Target, an HxlR family transcriptional regulator from Pseudomonadota: MEAGYAKGTTGIAVFNVDGGMKLDEIRRAHGGNLDNCPVRDVLANLSGKWSSLLLIVLAERPRRFSEIRRLVFDISQRMLTQTLRELQRDGYVHRLVVPSTPPKVEYSLTPLGHSMFQPLLALIEWADQNHMAVREARDRFDAIAE

Starting design, an 80-residue minibinder: MSEVERELRQEEREMREIFKHYPPERRRLFESIFREVKKSKEGQAFLREVLRKYKGEADDDFDDFISLLFMFIDLREEAR

Folding the sequences together gives this model.
């Protein structure tokens, strides 16, 4: 992790140029309790198969359930419902009943959800560029482990 | 009352507020489906049957309603 992204950023740990924040620095930032590690918490919340795609779809504007389902045509009704509920629970998505006739239910990103979108995009772009290299390494490892 | 049970009751109140603003025929349909979901221990199977029955007639309001019912069922499973 490169604090270089944070050149000019005040109030966060200054990462060493040798490639990242040391575990001791993370421990001190959180009172010595790694169970409360923000990095661990955030990464766990992004692990769902559909979570990143839904965040992308909602980043443009608020959308109804039916509209999301049409944009993500491979997702089932149940998976979309479950993923939206998980994103709401994690604070990235908000459900709103829009007062119209008849009422409509829309989903939108919270401010937290929008702020998460930028680092998420960078990770997605990295994965898109590097997933074959990861697959090749995995295949080599599995061939040896036989 | 557990936190999940409070959430379940709040979800039911929100659905009722939405129902009452729908046209009478649509409201009656949604209320009857919700009543059966509340009675049924097999709510997901019931909703899949509802989806099959109304496949060619579903609109955006229907999809919204069904999504809320699935969320209700998921919350109820947590409360059990």
């Amino acid at each position: 992790m490169e604090a270089g992204y944070a050149k000019g950023t005040t109030g966060i740990a200054v990462f060493n140029v040798d490639g990242g924040m040391k575990l001791d620095e993370i421990r001190r930032a959180h009172g010595g309790n790694l169970d409360n590690c923000p990095v661990r918490d955030v990464l766990a919340n992004l692990s769902g198969k559909w979570s990143s795609l839904l965040l992308i779809v909602l980043a443009e504007r608020p959308r109804r359930f039916s509209e999301i389902r049409r944009l993500v045509f491979d997702i089932s009704q149940r998976m979309l419902t479950q993923t939206l509920r998980e994103l709401q629970r994690d604070g990235y998505v908000h459900r709103l009943v829009v007062p119209s006739t008849p009422p409509k239910v829309e989903y939108s990103l919270t401010p937290l959800g929008h702020s998460m979108f930028q680092p998420l995009l960078a990770l997605i772009e990295w994965a898109d560029q590097n997933h074959m290299a990861v697959r090749e390494a995995r295949d080599r490892f599995d061939a040896i482990a036989e | 009352m557990s936190e999940v049970e409070r959430e379940l009751r709040q979800e039911e109140r929100e659905m009722r507020e939405i129902f009452k603003h729908y046209p009478p025929e649509r409201r009656r349909l949604f209320e009857s489906i919700f009543r059966e979901v509340k009675k049924s221990k097999e709510g997901q199977a019931f909703l899949r049957e509802v989806l099959r029955k109304y496949k060619g007639e579903a609109d955006d309001d229907f999809d919204d309603f069904i999504s809320l019912l699935f969320m209700f069922i998921d919350l109820r499973e947590e409360a059990r």

The site on the target was rich in arginine. Its helices presented F65, S66, R69, R70, Q77, R78, T81 and R85, its strands R95, V97, V105 and Y107, and its loops R64, P102 and P103. The binder laid helix 4 across most of this surface, while helix 1 and the loop after it reached the strands and the prolines. All structures and effects here were computed, with prediction rather than an assay deciding each outcome.

The first variant carried D74L, in helix 4, where the aspartate formed a salt bridge with target R78 and rested against R85. Computed binding stayed about level, and the starting design remained the running best. The leucine touched target T81 and Q82 instead. Contacts shifted elsewhere too: binder D63 gained a hydrogen bond to target Q77, while binder E14 lost its salt bridge to target R95. Gains and losses may have roughly cancelled.

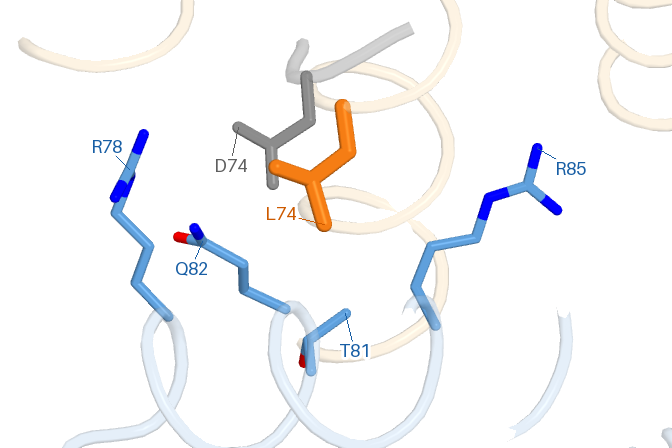
D74L beside target R78, T81, Q82 and R85, with the old side chain in gray, the new one in orange and target residues in blue. The close-ups each come from a single predicted structure, whose polar contacts are dashed; the text follows the consensus of the predictions, so the two can differ.

D61T replaced a helix 4 aspartate that paired with R64 in a target loop. Computed binding went down sharply. The variant could not be placed on the target with confidence, so its contacts were unknown. Threonine has no charge to offer an arginine, and its branched side chain suits helices poorly; either could have contributed.

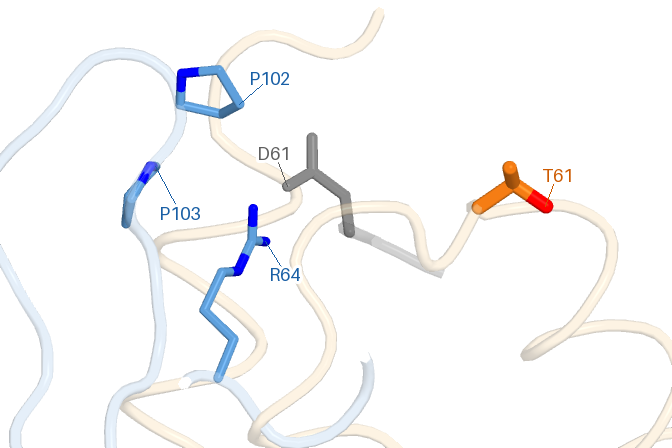
D61T laid onto the earlier design's pose, with target R64, P102 and P103.

Farther along helix 4, L75Q changed a leucine that lay against target R85. The result was a large drop in computed binding, with no reliable pose. Leucine can cover the hydrocarbon stretch of an arginine side chain, and a polar glutamine may have done that less well.

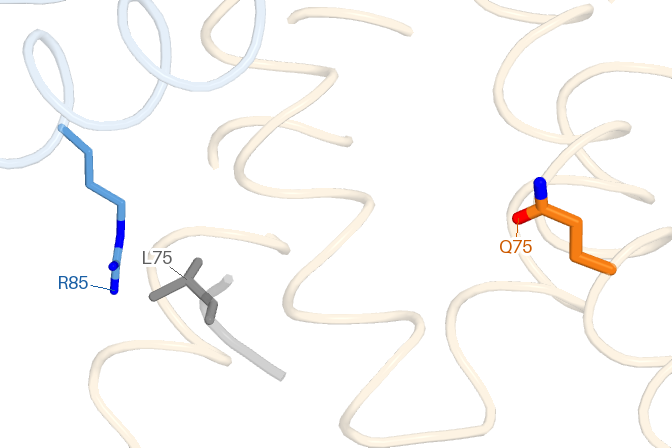
L75Q superimposed on the earlier design's pose, next to target R85.

D60N altered an aspartate that made salt bridges with target R64 and R70 and both touched and hydrogen-bonded to S66. Computed binding fell a long way, and the prediction settled on no clear arrangement. Because asparagine keeps nearly the same shape, the missing negative charge was the likeliest cause.

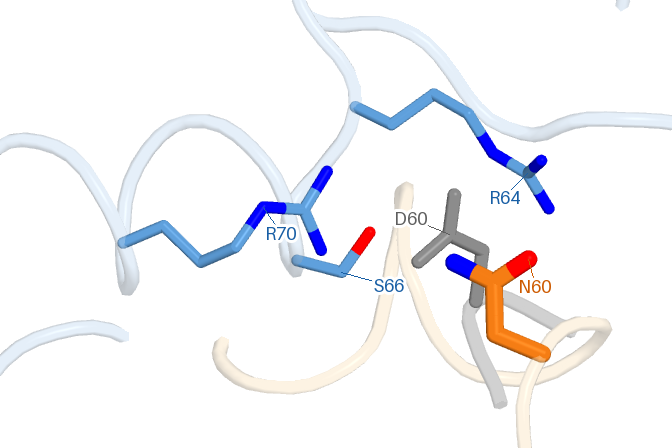
D60N placed on the earlier design's pose, among target R64, S66 and R70.

Near the binder's C-terminus, E78P put proline in place of a glutamate that paired with target R85. This sent computed binding down and left the binder's placement uncertain. Proline both removes the charge and tends to disrupt a helix, and the variant could not separate those explanations.

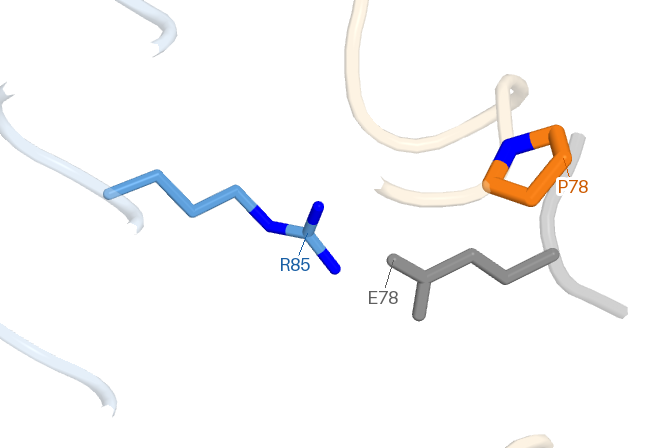
E78P overlaid on the earlier design's pose, near target R85.

S67G removed the side chain of a serine in the middle of helix 4 that sat against target F65. Computed binding went up substantially, and this variant became the running best. The glycine only grazed target F65 and T81, but binder D63 now touched F65 and hydrogen-bonded to target Q77, and binder H21 reached target P102. In exchange, binder I18 left target V97 and binder D60 lost its hydrogen bond to target S66. Glycine usually destabilizes a helix, so the benefit probably came from giving helix 4 room to settle against the target.

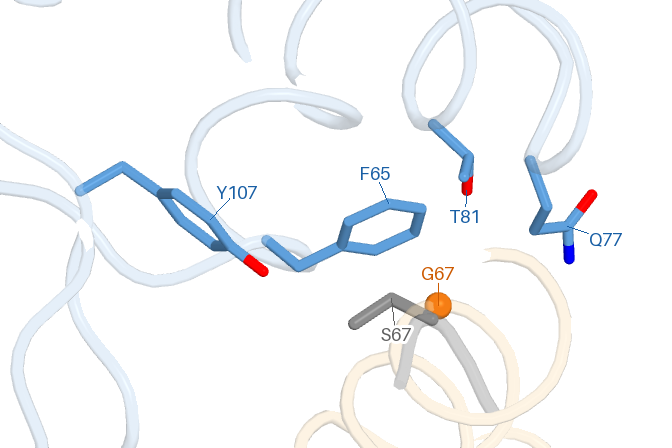
S67G with target F65, Q77, T81 and Y107.

With G67 in place, D63T changed an aspartate that touched target F65 and S66, formed a salt bridge with R69 and hydrogen-bonded to Q77. Computed binding declined. Threonine kept the contacts with F65 and S66 but neither polar interaction, and binder I66 came away from target Q77. Filling the space was apparently not enough without a charge facing R69.

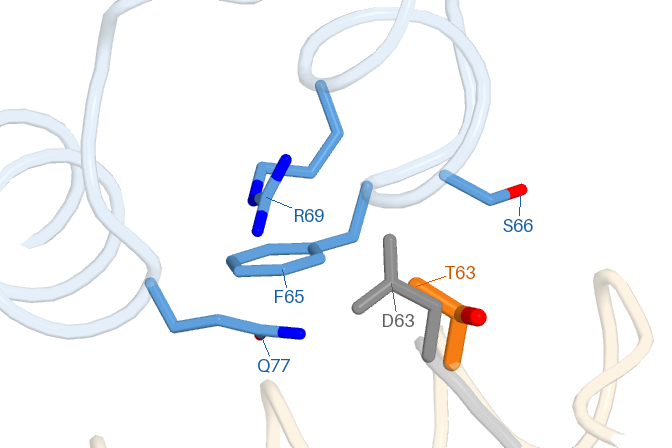
D63T among target F65, S66, R69 and Q77.

In helix 1, E11Y replaced a glutamate that formed a salt bridge with R95 on a target strand. Computed binding rose, and the mutation joined S67G in the running best. The tyrosine lay against R95 and hydrogen-bonded to it, while binder I18 gained contact with target P103. An aromatic ring offers an arginine a broad surface, and with the hydrogen bond this plausibly outweighed the lost charge pair.

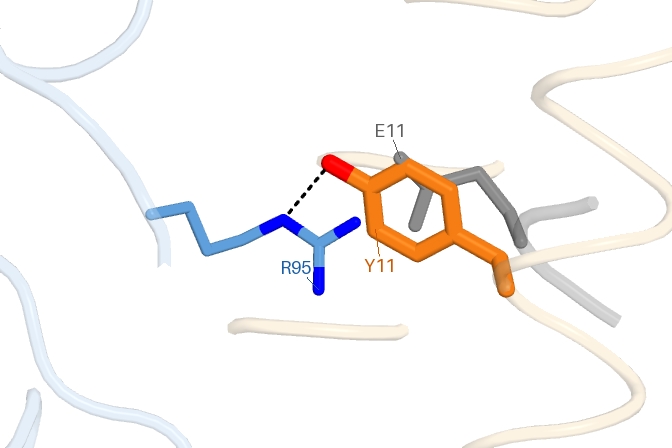
E11Y next to target R95.

Y22I changed a tyrosine in the loop after helix 1 that only brushed target P102. Computed binding went down. The isoleucine made no consistent contact with the target, and binder I18 lost its contact with target P103. So light a touch did not fully explain the drop; the ring may also have helped hold this part of the binder in position.

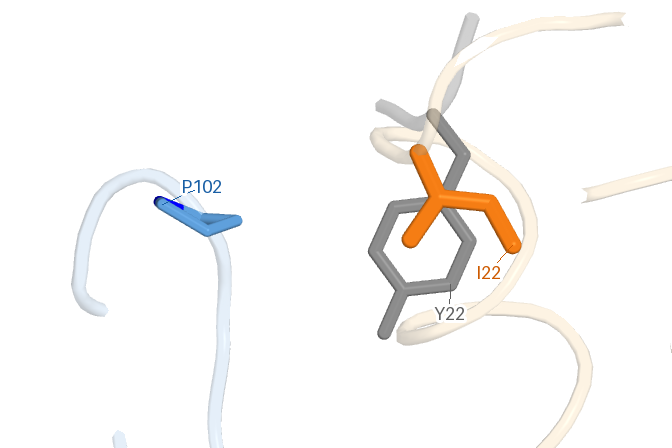
Y22I near target P102.

D74L was then made in the design carrying Y11 and G67, where the aspartate had salt bridges to both target R78 and R85 and also leaned on R85. Computed binding dropped steeply. The leucine touched target T81 and R85 but could pair with neither charge, and contacts with target V97, P103 and Q77 were lost elsewhere. The same mutation had been neutral in the starting design, where D74 lacked the bridge to R85, so the aspartate seemed to have become more important as the interface changed.

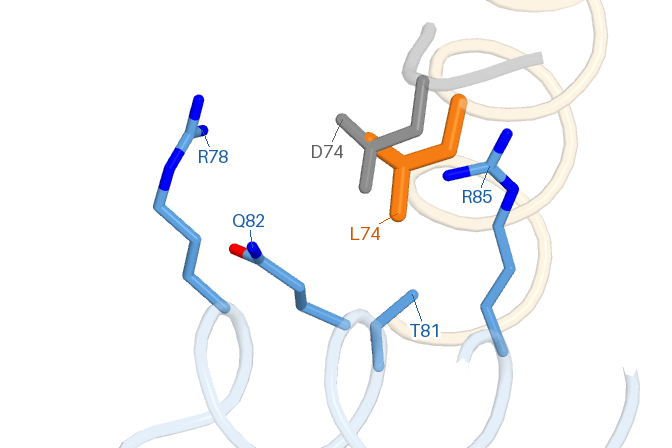
D74L with target R78, T81, Q82 and R85.

G67S put serine at the helix 4 position where glycine made only glancing contact with target F65 and T81. A large fall in computed binding followed. The serine pressed on F65 again, while binder Y11 lost its hydrogen bond to target R95, and binder I18 and H21 lost contact with target P103 and P102, respectively. Together with S67G, this suggested that even a small side chain here altered how the whole binder sat.

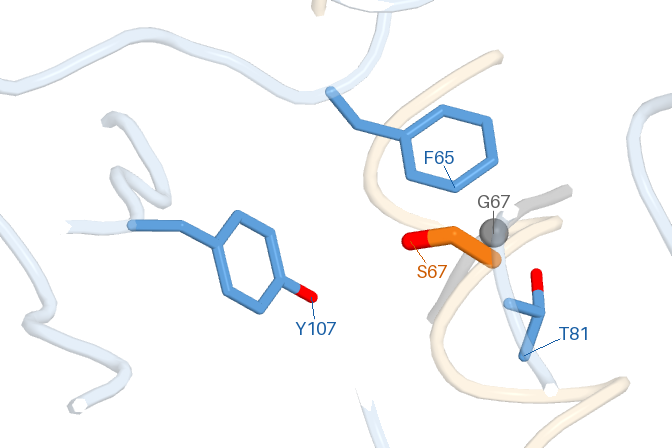
G67S beside target F65, T81 and Y107.

D63I replaced the helix 4 aspartate that lay against target F65, S66 and R69, paired with R69 and hydrogen-bonded to Q77. Computed binding went down. Like threonine, isoleucine kept only the contacts with F65 and S66, and binder L51 and I66 both parted from target Q77. Extra hydrophobic surface did not appear to make up for the carboxylate.

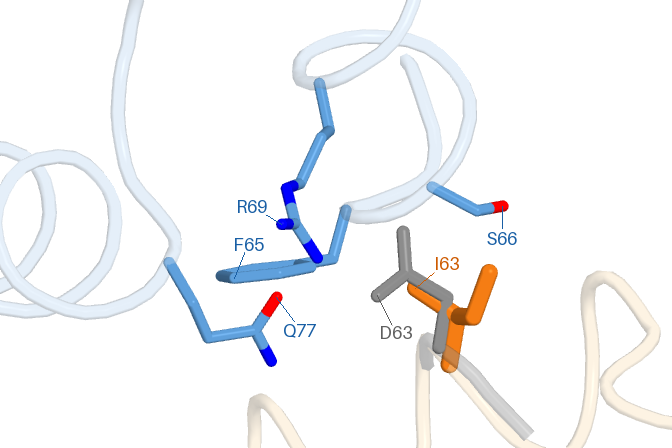
D63I with target F65, S66, R69 and Q77.

In helix 3, L51E put glutamate in place of a leucine that rested on target Q77. Computed binding fell sharply. The glutamate formed a salt bridge with target R69 and a hydrogen bond to Q77, but binder D63 lost those same two interactions, along with its contact with target F65. The new acid seemed to compete with D63 for its partners, and two nearby negative charges may also have repelled each other.

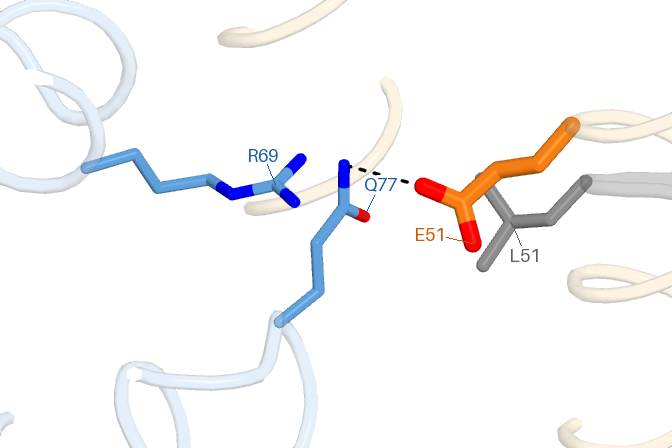
L51E beside target R69 and Q77.

Q44R, also in helix 3, changed a glutamine that lay against target R78. It brought computed binding down. The new arginine sat close to R78, and binder D74 lost its salt bridge to that residue. Repulsion between the two positive charges probably disturbed the pairing.

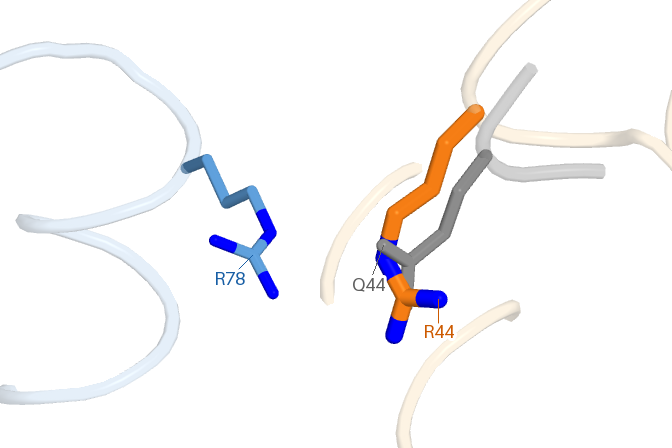
Q44R next to target R78.

F70M replaced a helix 4 phenylalanine that covered target Q77, R78 and T81. Computed binding went up, and the variant became the running best. Methionine touched the same three residues. Elsewhere, binder E14 settled against target R95, binder I18 moved from target P103 to V105, and binder L51 left target Q77. The contacts gave no clear reason for the gain, though a slimmer, flexible side chain may have fitted this polar patch more easily than a rigid ring.

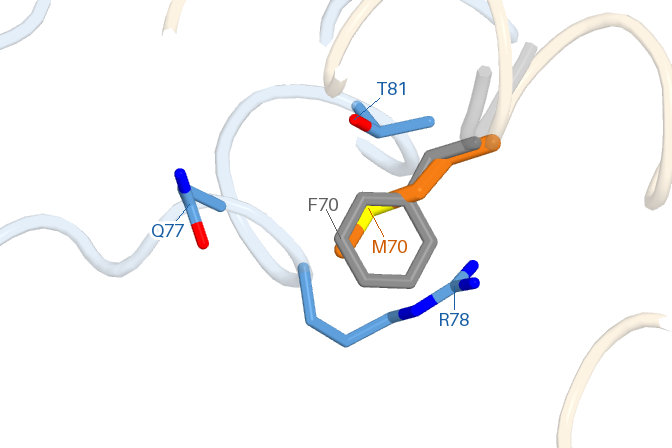
F70M with target Q77, R78 and T81.

With M70 carried forward, D63H changed the aspartate that touched target F65 and S66, paired with R69 and hydrogen-bonded to Q77. The outcome was a decline in computed binding. Histidine kept the hydrogen bond and rested on R69, but lost the salt bridge and the contacts with F65 and S66. Binder M70 also came away from target R78. Threonine, isoleucine and histidine all lacked the negative charge, which made it the likeliest common cause.

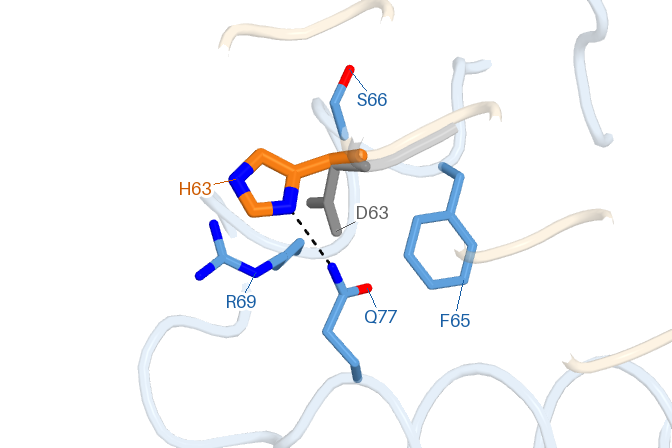
D63H among target F65, S66, R69 and Q77.

The best design overall combined E11Y, S67G and F70M, and its computed binding was far above that of the starting design, with a confidently predicted interface: MSEVERELRQYEREMREIFKHYPPERRRLFESIFREVKKSKEGQAFLREVLRKYKGEADDDFDDFIGLLMMFIDLREEAR

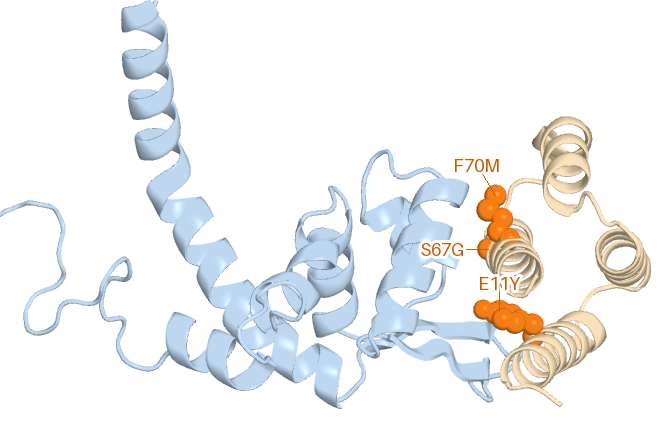
The whole final complex, with the target in pale blue, the binder in pale orange and the side chains that differ from the start as orange spheres.

Against this target, the predictions favored an acidic helix 4 matched to the arginines: binder D60 with target R70, binder D61 and D64 with target R64, binder D63 with target R69, and binder D74 and E78 with target R78 and R85. Among these acids they preferred glycine at binder position 67, facing target F65, and methionine over phenylalanine at 70. Binder L68 and M71 supplied hydrophobic contact but, like D64, were never varied. On helix 1, tyrosine was favored over glutamate at position 11, with binder E7 and E14 providing the salt bridges to target R95.

The predictions disfavored removing the helix 4 acids, apart from D74 in the starting design, and they disfavored serine at binder position 67, glutamine at 75, proline at 78 and isoleucine at 22. They also argued against a positive charge at binder position 44, beside target R78, and against an extra acid at 51, where the available partners were already engaged by binder D63.